# Recognizing a Small Hydrophobic Helical Patch: A Nanobody against a Winged Helix-Turn-Helix Regulator

## The chemical problem

The target was a winged helix-turn-helix transcriptional regulator from a Rhodospirillaceae bacterium, a member of a broad class of DNA-binding proteins. The binder was a nanobody, a single antibody domain that makes contact mainly through three loops, CDR1 to CDR3. The structures were models, and every change in binding reported here was predicted, not measured.

Target sequence: MDLHAFENCTCFNLRKATRALTQIYDDALRPVGLRANQVAILTIAKAMGPIGMSELASALVMDRTTLTRNLKPLHEAGYLDSQPGEDKRRRVIALTSKGRRILAEAEPLWKETQTRIADNLGHTRWTRLLGDLSHVTQLA

Starting nanobody sequence: QVQLVESGGGLVQAGGSLRLSCAASGSIEKAEALGWYRQAPGKQRELVAAIIFNVITLYADSVKGRFTLSRDNAKNTVYLQMNSLKPEDTAVYYCNVRYERQYWGQGTQVTVSS

Structure prediction before any mutation:
């Protein structure tokens, strides 16, 4: 492998950026005890709940095994309710009242972080980045 | 208060197509989520397709590749193009739009004969 070619590896560069951004959001969310991916899960559950496991995994671009592991601490904290659907082997996920409250507490911290990132990148560059990331996601 | 009116349902042969429309009385561009659910007799209402935060499109596994969700913000209308219909797609289809609270249409019947 050409070492100069690897510096342009799309996958490597996205994973580095993802790890850096995740750390920024996790630090900002520390006062509410949530990680960035947990806020994403709770937000989708709020917007779409009750929602099935397959649909939630698809929305998060996450395999079901990974989603199951990520749901466990949220269930234990009382933020999500997991109930059998019509097919007793199929489970549906819904946000609890406690989950709605903690997500509301997280929102201003998340918005503050969003503003900081957008300001540091500049609004035009930030908007272009989000569009490019959406396009990359659609390649899968 | 948002009103949703579905249309385009009906009886169709297996393998056929239908296009459902949902006209909203308010702006759908500002919705957090919008899409379609369905409920077959004796079953719970299930998600068919949704657009979340204008960037995430979901489809139920049973309809992926056959159904296409779209919208026209200027007409405040949500569409569901249903191709390659199967008898198991028979249900009442409901439009759903979510802001701070969610709104439902009255439903439109889709019946797929074998």
């Amino acid at each position: 492998m050409d070492l100069h070619a690897f510096e342009n590896c799309t996958c490597f560069n996205l994973r580095k950026a993802t790890r850096a951004l995740t750390q920024i959001y996790d630090d900002a969310l520390r006062p509410v005890g949530l990680r960035a991916n947990q806020v994403a899960i709770l937000t989708i559950a709020k917007a779409m709940g009750p929602i099935g496991m397959s649909e939630l995994a698809s929305a998060l671009v996450m395999d079901r095994t990974t989603l199951t592991r990520n749901l466990k601490p949220l269930h234990e904290a009382g933020y999500l309710d997991s109930q059998p659907g019509e097919d007793k082997r199929r489970r549906v996920i819904a946000l609890t009242s406690k989950g709605r409250r903690i997500l509301a507490e997280a929102e201003p911290l998340w918005k503050e972080t969003q503003t900081r990132i957008a300001d540091n990148l500049g609004h035009t560059r930030w908007t272009r980045l989000l569009g490019d990331l959406s396009h990359v996601t659609q390649l899968a | 208060q948002v009103q949703l009116v579905e249309s385009g349902g009906g009886l169709v042969q297996a393998g056929g197509s239908l296009r459902l429309s949902c006209a909203a009385s308010g702006s759908i561009e500002k919705a957090e989520a919008l899409g379609w659910y369905r409920q077959a007799p004796g079953k719970q209402r299930e998600l068919v397709a949704a657009i979340i935060f204008n960037v995430i499109t979901l489809y139920a596994d049973s309809v992926k590749g056959r159904f296409t969700l779209s919208r026209d913000n200027a007409k405040n209308t949500v569409y569901l193009q249903m191709n390659s219909l199967k008898p198991e797609d028979t249900a009442v289809y409901y439009c759903n739009v979510r802001y701070e609270r969610q709104y439902w249409g009255q439903g439109t019947q889709v019946t797929v004969s074998s």

Residues are numbered sequentially along each chain shown, not by an antibody scheme.

The site combined small, mostly nonpolar side chains with scattered charges. Thr43, Ile44, Ala47, Met48, Ser58 and Ala59 of the target lay in helices, with little relief for a binder to grip. Lys46 and Glu55 added charge to the helical surface, and Glu86 did so from a loop. Around Ala47 and Gly49 the target's backbone was open to hydrogen bonding.

The starting nanobody met this surface mainly through CDR2. Its Ala50 and Ile52 lay against Met48, Phe53 covered Thr43, Ile44 and Ala47, Ile56 touched Ala59, and Leu58 touched Ser58 and Ala59. In CDR3, the Arg98 side chain hydrogen-bonded to the backbone of Ala47 and Gly49 and rested on Met48. In CDR1, Glu32 formed a salt bridge with Lys46. From the framework, Leu47 contacted Met48 and Glu55, while Gln44 hydrogen-bonded with Glu86. Each candidate below was compared with the parent, the best design up to that point.

## F53Y with Y99F

The first candidate made two swaps. In CDR2, Phe53, which covered the target's Thr43, Ile44 and Ala47, became Tyr. In CDR3, Tyr99, which had no steady contact with the target, became Phe. Following F53Y and Y99F, the modelled binder–target complex showed improved binding, and both swaps were carried into the parent. Tyr53 kept all three contacts, Phe99 remained clear of the target, and framework Gln44 gained a contact with Asp87. A plausible reason is that Tyr kept the aromatic ring while adding a polar hydroxyl at the edge of a mixed surface, though the pair was not separated.

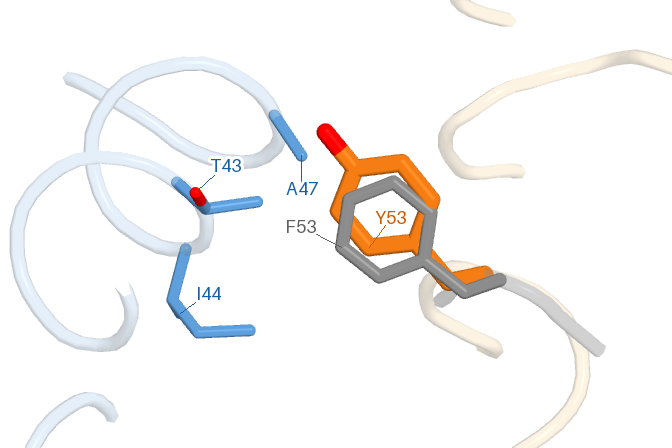
Close-up of F53Y, with the old side chain in gray, the new one in orange and the target's Thr43, Ile44 and Ala47 in blue. Only one of the repeated predictions is pictured each time, with dashes for its possible hydrogen bonds; the text goes by what most predictions agree on, which may be fewer bonds.

## I52F with Y53W

Two neighbors in CDR2 were enlarged together. Ile52, which lay against the target's Ile44 and Met48, became Phe, and Tyr53, seated over Thr43, Ile44 and Ala47, became Trp. I52F with Y53W on the target: probable impairment, and a large one. The parent was kept. The model no longer settled on a reliable placement for either residue, so no new contacts can be described. Two larger aromatic side chains side by side may simply have been too bulky for this shallow surface; which of them mattered more is unknown.

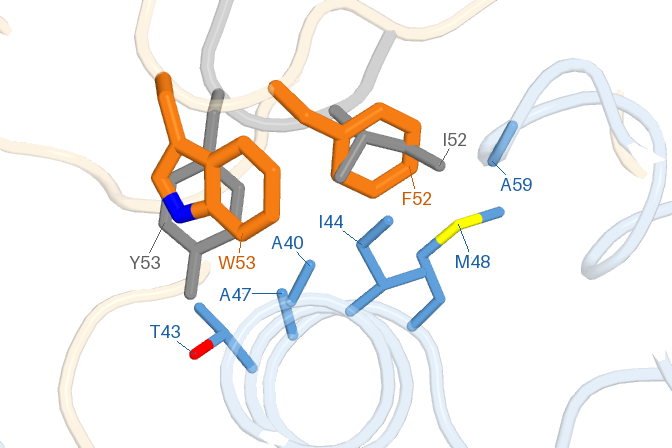
Close-up of Y53W and I52F near the target's Ala40, Thr43, Ile44, Ala47, Met48 and Ala59.

## I56F

This candidate carried a single swap. Ile56, toward the end of CDR2, touched the target's Ala59, and it was replaced by Phe. Note re I56F: it was predicted to weaken affinity for the target greatly, and the parent stood. The complex lost its well-defined modelled arrangement. Since nothing else changed, the predicted loss belongs to this swap. Phe is larger than Ile, and the likeliest explanation is that the space beside Ala59 did not accommodate the added bulk.

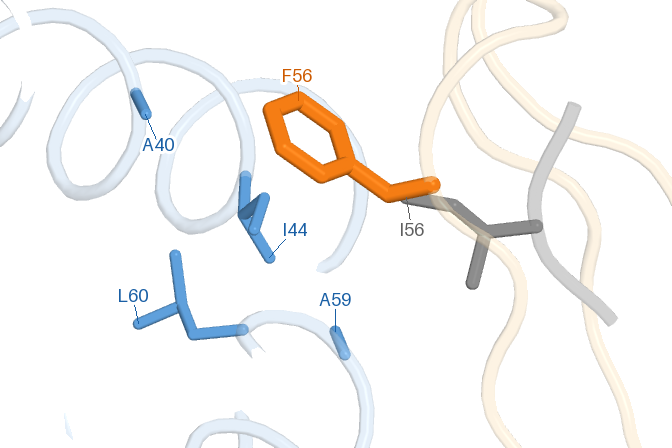
Close-up of I56F near the target's Ala40, Ile44, Ala59 and Leu60.

## I56M with L58N

Ile56 was changed again, this time to Met, together with Leu58, also in CDR2. Ile56 touched the target's Ala59; Leu58 spanned Glu55, Ser58 and Ala59. Leu58 became Asn. The I56M, L58N variant bound the target worse, probably, and by a wide margin in the prediction. It was not carried forward. Neither new residue had a dependable position in the model. Asn is polar and shorter than Leu, so it probably gave up nonpolar contact, but the contribution of Met56 cannot be separated from it.

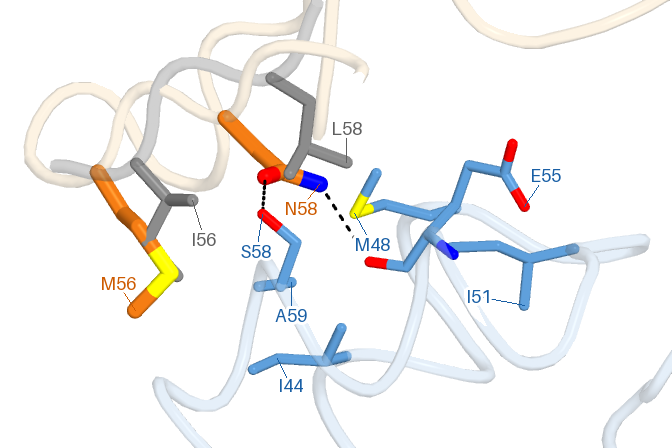
Close-up of L58N and I56M near the target's Ile44, Met48, Ile51, Glu55, Ser58 and Ala59.

## E32Q with R98W

Here both of the binder's charged contact residues were altered. Glu32 in CDR1 held a salt bridge with the target's Lys46. Arg98 in CDR3 rested on Met48, and its side chain hydrogen-bonded to the backbone of Ala47, Met48 and Gly49. They became Gln and Trp. Following E32Q and R98W, the complex showed severely impaired binding in the prediction, and the parent was unchanged. No trustworthy interface remained to inspect. Gln32 lacked the charge for the salt bridge, and Trp98 could not reproduce Arg's set of hydrogen bonds; the pairing leaves their shares undecided.

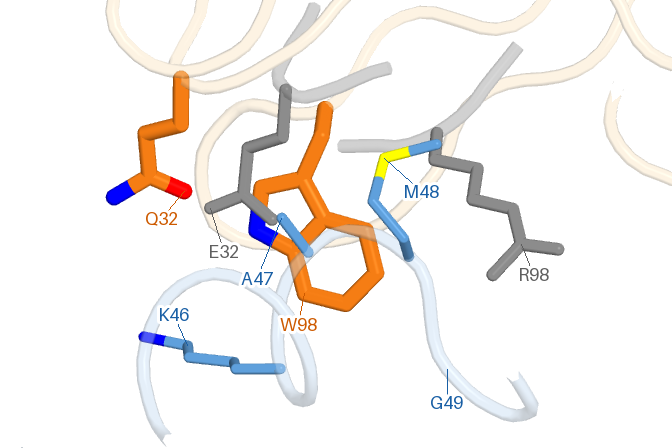
Close-up of R98W and E32Q near the target's Lys46, Ala47, Met48 and Gly49.

## V55F with R101D

Both swaps in this candidate lay away from the steady contacts. Val55 in CDR2 became Phe, and Arg101 in CDR3 became Asp; neither original residue touched the target consistently. V55F with R101D on the target: probable improvement. Both swaps joined the parent. Phe55 and Asp101 still made no steady contact, while Ala33 in CDR1 gained one with the target's Ala47. That small addition does not clearly account for the gain, and neither swap can be credited alone.

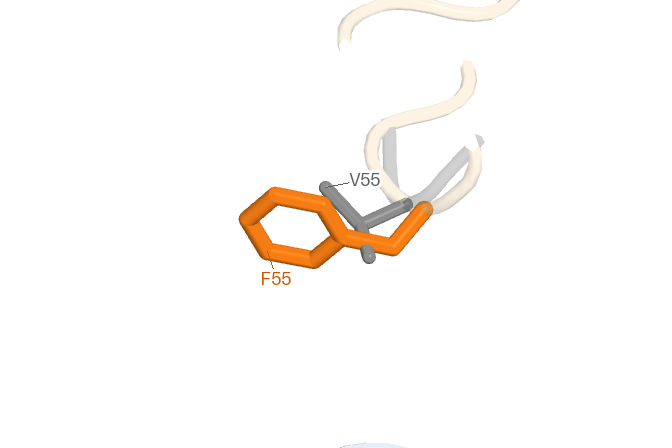
Close-up of V55F, where no target residue lies close enough to be drawn.

## L58W with R98F

Leu58 in CDR2 touched the target's Ser58 and Ala59, while Arg98 in CDR3 kept its hydrogen bonds to the backbone of Ala47, Met48 and Gly49 and its contact with Met48. The swaps put Trp at 58 and Phe at 98. Note re L58W and R98F: together they were predicted to weaken affinity for the target drastically, and the parent was retained. The modelled interface was no longer well defined. Phe98 offered no side-chain hydrogen bonds to replace Arg's, a likely part of the loss, although bulky Trp58 may also have contributed.

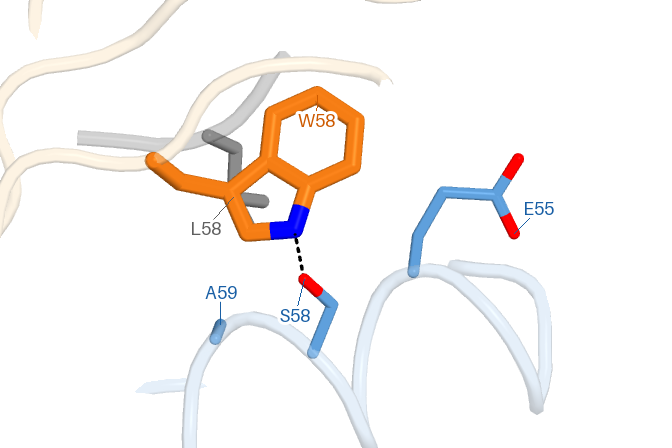
Close-up of L58W near the target's Glu55, Ser58 and Ala59.

## R98Y

Arg98 was now changed by itself, to Tyr. In the parent it joined CDR3 to the target through side-chain hydrogen bonds to the backbone of Ala47, Met48 and Gly49, and it also lay on Met48. The R98Y variant bound the target worse, probably, with a large predicted drop. The parent kept its Arg. No reliable set of new contacts emerged. Tyr has a polar hydroxyl but lacks Arg's positive charge and its capacity for several hydrogen bonds, which may be why it was a poor substitute.

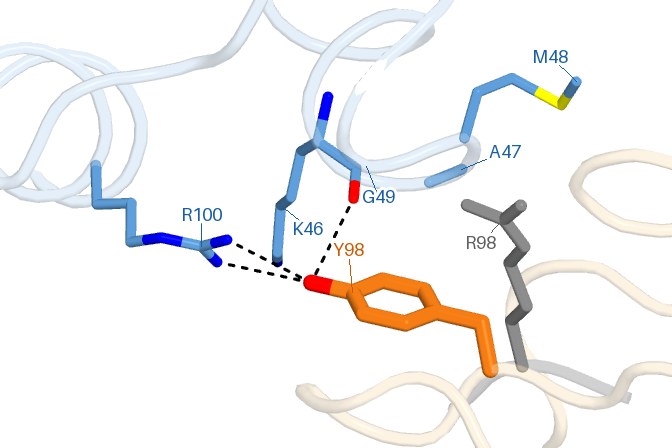
Close-up of R98Y near the target's Lys46, Ala47, Met48, Gly49 and Arg100.

## I52A with Y53L

Two CDR2 side chains were trimmed. Ile52 lay on the target's Met48 and became Ala. Tyr53 touched Thr43 and Ala47, with its side chain hydrogen-bonded to the backbone of Thr43, and became Leu. Following I52A and Y53L, the complex showed impaired binding in the prediction, a plain loss but a smaller one than several before it. The parent was kept. Ala52 still met Met48, and Leu53 still met Thr43 and Ala47, but the hydrogen bond to Thr43 was gone. Elsewhere, Leu58 gained Met48, Gln44 lost its side-chain hydrogen bond to the backbone of Glu86, and Leu47 lost Glu55. Less nonpolar surface and a missing hydroxyl together offer a reasonable explanation.

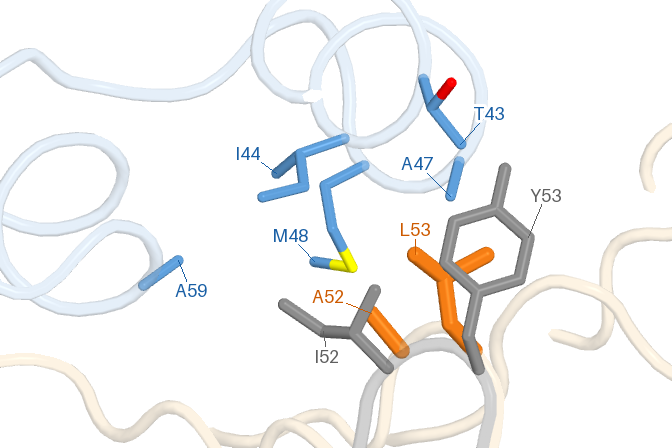
Close-up of Y53L and I52A near the target's Thr43, Ile44, Ala47, Met48 and Ala59.

## I52Q with Q102G

Ile52, again in contact with the target's Met48, became Gln. In CDR3, Gln102, which made only marginal contact with Gly49, became Gly. I52Q with Q102G on the target: probable impairment, and a severe one. Neither swap was retained. The model gave no dependable positions for the new residues. Placing a polar amide against nonpolar Met48 is a likely source of trouble, but a contribution from the added flexibility of Gly102 cannot be excluded.

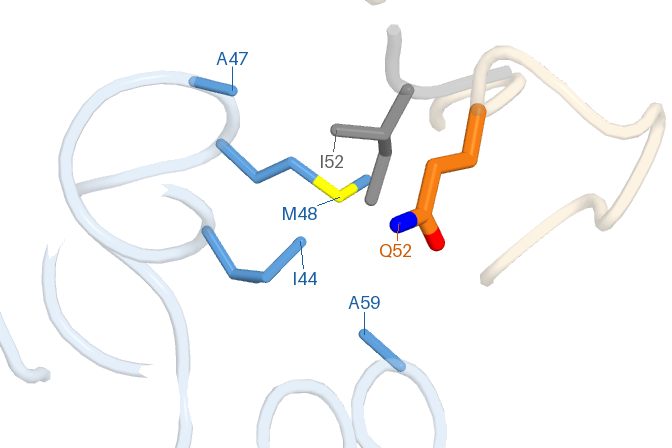
Close-up of I52Q near the target's Ile44, Ala47, Met48 and Ala59.

## Y53I with L58I

Both swaps introduced Ile into CDR2. Tyr53 touched the target's Thr43 and Ala47 and hydrogen-bonded to the backbone of Thr43; Leu58 touched Ser58 and Ala59. Note re Y53I and L58I: the pair was predicted to weaken affinity for the target, plainly though not drastically, so the parent remained. Ile58 kept its contacts and added Glu55, whereas Ile53 made only slight contact with Thr43, Ile44 and Ala47. Ala33 shifted from Ala47 to Met48, and Arg98 lost its hydrogen bond to the backbone of Ala47. The weakened contact at 53, without Tyr's ring and hydroxyl, probably mattered, although the two swaps were not tested apart.

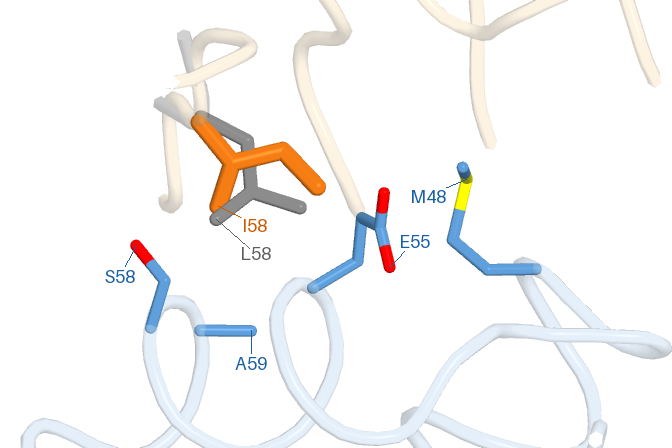
Close-up of L58I near the target's Met48, Glu55, Ser58 and Ala59.

## Y53T with L58Y

The same two positions were changed differently. Tyr53, with its hydrogen bond to the backbone of Thr43 and its contacts with Thr43 and Ala47, became Thr. Leu58, against Ser58 and Ala59, became Tyr. The Y53T, L58Y variant bound the target worse, probably, and the predicted loss was large. The parent continued unchanged. The modelled contacts were too uncertain to read. Thr53 kept a hydroxyl but lost the aromatic ring, which may have left that part of the helix poorly covered; Tyr58 could equally have caused harm.

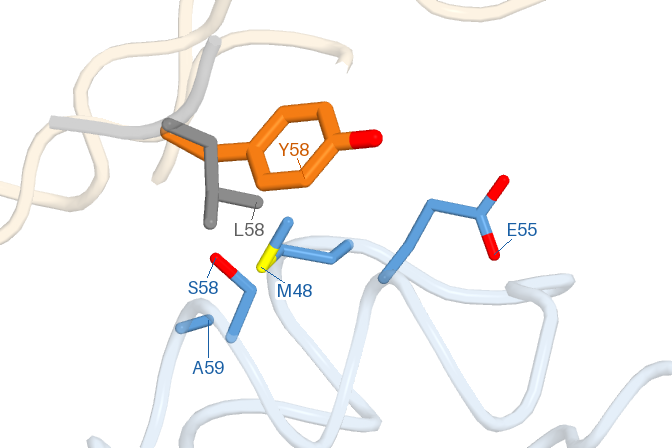
Close-up of L58Y near the target's Met48, Glu55, Ser58 and Ala59.

## T57D

This single swap replaced Thr57 in CDR2 with Asp. Thr57 sat between two contact residues, Ile56 and Leu58, but did not itself touch the target steadily. Following T57D, the complex showed improved binding in the prediction, and Asp57 entered the parent. It made no steady contact either. Indeed, some neighboring contacts disappeared: Ala33 with Ala47, Leu47 with Glu55, and Leu58 with Ser58. The contacts therefore do not explain the gain.

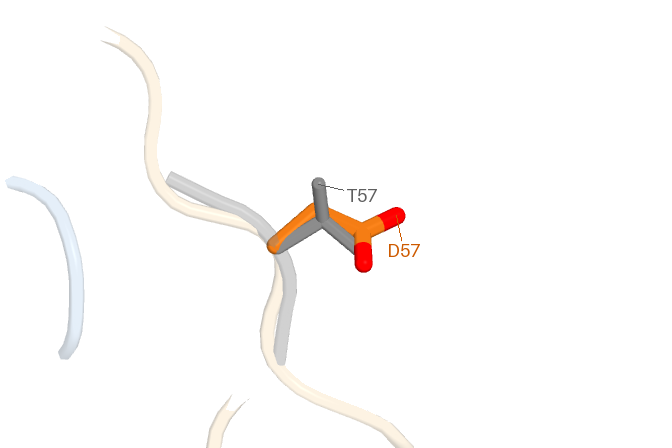
Close-up of T57D, where no target residue lies close enough to be drawn.

## L58Y with R98V

Tyr was placed at 58 once more, now in the updated parent, where Leu58 contacted the target's Glu55. Arg98, still hydrogen-bonded to the backbone of Ala47, Met48 and Gly49 and resting on Met48, became Val. L58Y with R98V on the target: probable impairment, again a large one. The parent stayed as it was. No stable interface could be read from the model. Val98 is small and nonpolar, so the loss of Arg's hydrogen bonds probably contributed, with Tyr58 a possible second cause.

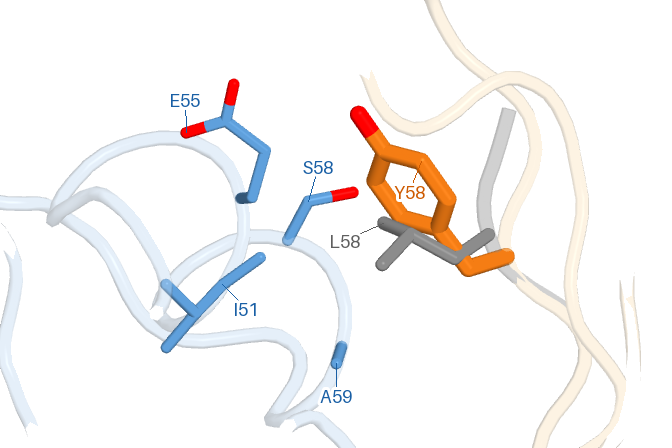
Close-up of L58Y, in the later parent, near the target's Ile51, Glu55, Ser58 and Ala59.

## Y53R with R98G

This candidate removed Arg from CDR3 and introduced one in CDR2. Tyr53, which touched Thr43 and Ala47 and hydrogen-bonded to the backbone of Thr43, became Arg. Arg98, with its three backbone partners and its contact with Met48, became Gly. Note re Y53R and R98G: together they were predicted to weaken affinity for the target severely. Neither was adopted. The new residues had no clear placement. Gly98 has no side chain with which to replace Arg's contacts, while Arg53 brought charge close to the target's own positively charged Lys46; either could have hurt.

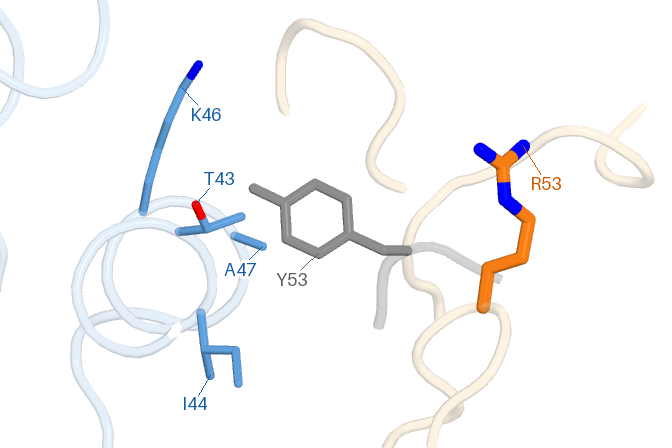
Close-up of Y53R near the target's Thr43, Ile44, Lys46 and Ala47.

## R98L

Arg98 was again changed alone, to Leu. Its side chain had been hydrogen-bonded to the backbone of Ala47, Met48 and Gly49 while lying on Met48. The R98L variant bound the target worse, probably, by a large predicted margin, and the parent kept Arg98. The modelled interface lost its definition. Leu could in principle meet Met48 through nonpolar contact, but it cannot form side-chain hydrogen bonds, the most likely reason for the loss.

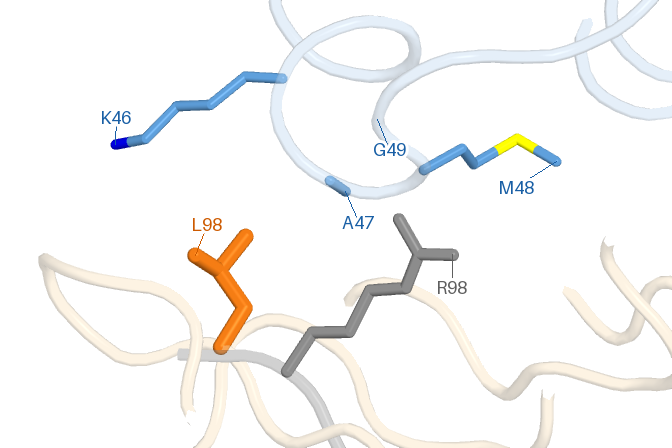
Close-up of R98L near the target's Lys46, Ala47, Met48 and Gly49.

## A33N with L58G

Ala33 in CDR1 had only slight contact with the target's Ala47 and Met48, and it became Asn. Leu58 in CDR2, in contact with Glu55, became Gly. Following A33N and L58G, the complex showed markedly impaired binding in the prediction, and the parent was left intact. Neither new residue was placed reliably. Gly58 removed a nonpolar side chain altogether, and Asn33 added polar bulk beside small, nonpolar neighbors; the prediction does not apportion the loss.

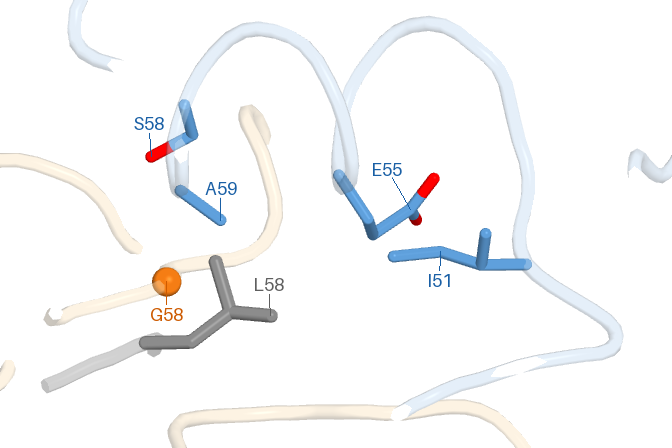
Close-up of L58G near the target's Ile51, Glu55, Ser58 and Ala59.

## E32L with L34V

The last candidate changed two CDR1 residues. Glu32, which formed the salt bridge with the target's Lys46, became Leu. Leu34, which had no steady contact, became Val. E32L with L34V on the target: probable improvement. Both swaps were carried forward. Leu32 replaced the salt bridge with contacts to Lys46 and Ala47, while Val34 stayed clear of the target. Nonpolar contact with Ala47 and the carbon chain of Lys46 may have more than repaid the lost charge pairing, though L34V could also have helped.

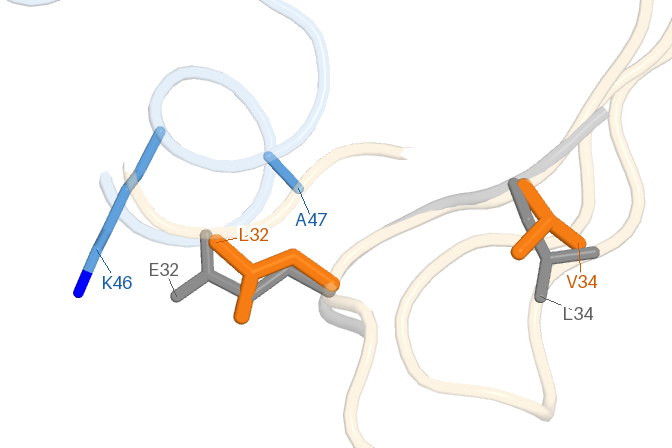
Close-up of E32L and L34V near the target's Lys46 and Ala47.

## The final design

This last parent was the best design overall, predicted to bind far better than the starting nanobody. It carried E32L, L34V, F53Y, V55F, T57D, Y99F and R101D.

Final nanobody sequence: QVQLVESGGGLVQAGGSLRLSCAASGSIEKALAVGWYRQAPGKQRELVAAIIYNFIDLYADSVKGRFTLSRDNAKNTVYLQMNSLKPEDTAVYYCNVRFEDQYWGQGTQVTVSS

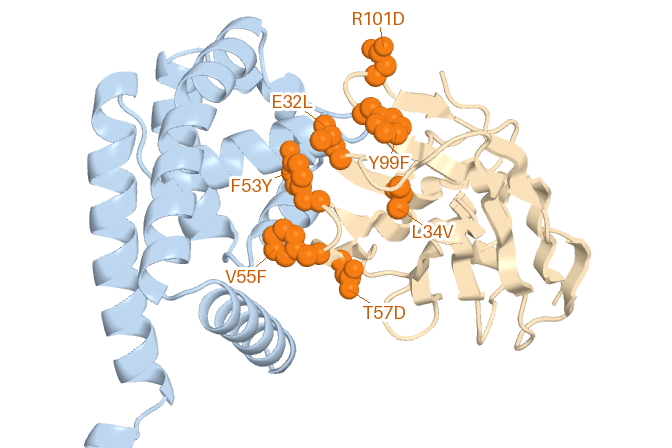
The whole final complex, with the target in pale blue, the binder in pale orange and the side chains that differ from the start as orange spheres.

## What this target wants from a binder

The predictions favored a compact, largely nonpolar CDR2 surface anchored by one well-placed Arg. That Arg, at binder position 98, was the clearest requirement. Tyr and Leu each failed there alone, and Trp, Phe, Val and Gly failed in combinations. What all six lacked was a charged side chain able to hydrogen-bond to the target's backbone at Ala47, Met48 and Gly49.

At position 53, the predictions favored Tyr, which covered Thr43 and Ala47 and hydrogen-bonded to the backbone of Thr43. Trp, Leu, Ile, Thr and Arg all accompanied losses, but always beside another swap. Position 52 favored Ile against Met48; Phe, Ala and Gln fared worse, again only in pairs. At 56, Ile suited the space near Ile44 and Ala59. Phe was harmful by itself, while Met was tested only with another change.

Leu was the best residue tried at 58, where it finally met Glu55. Asn, Trp, Ile, Tyr and Gly all appeared in weaker candidates, though never alone. At 32, a nonpolar Leu over Lys46 and Ala47 was compatible with better predicted binding, so the original salt bridge was not indispensable.

Some gains came from residues that never touched the target steadily. Asp57 helped alone, for reasons the contacts do not show, and the others came in pairs. For this site, the predictions advise keeping Arg98, preserving the fitted nonpolar side chains of CDR2, avoiding added bulk at 56, and treating positions outside the contact surface as worth exploring.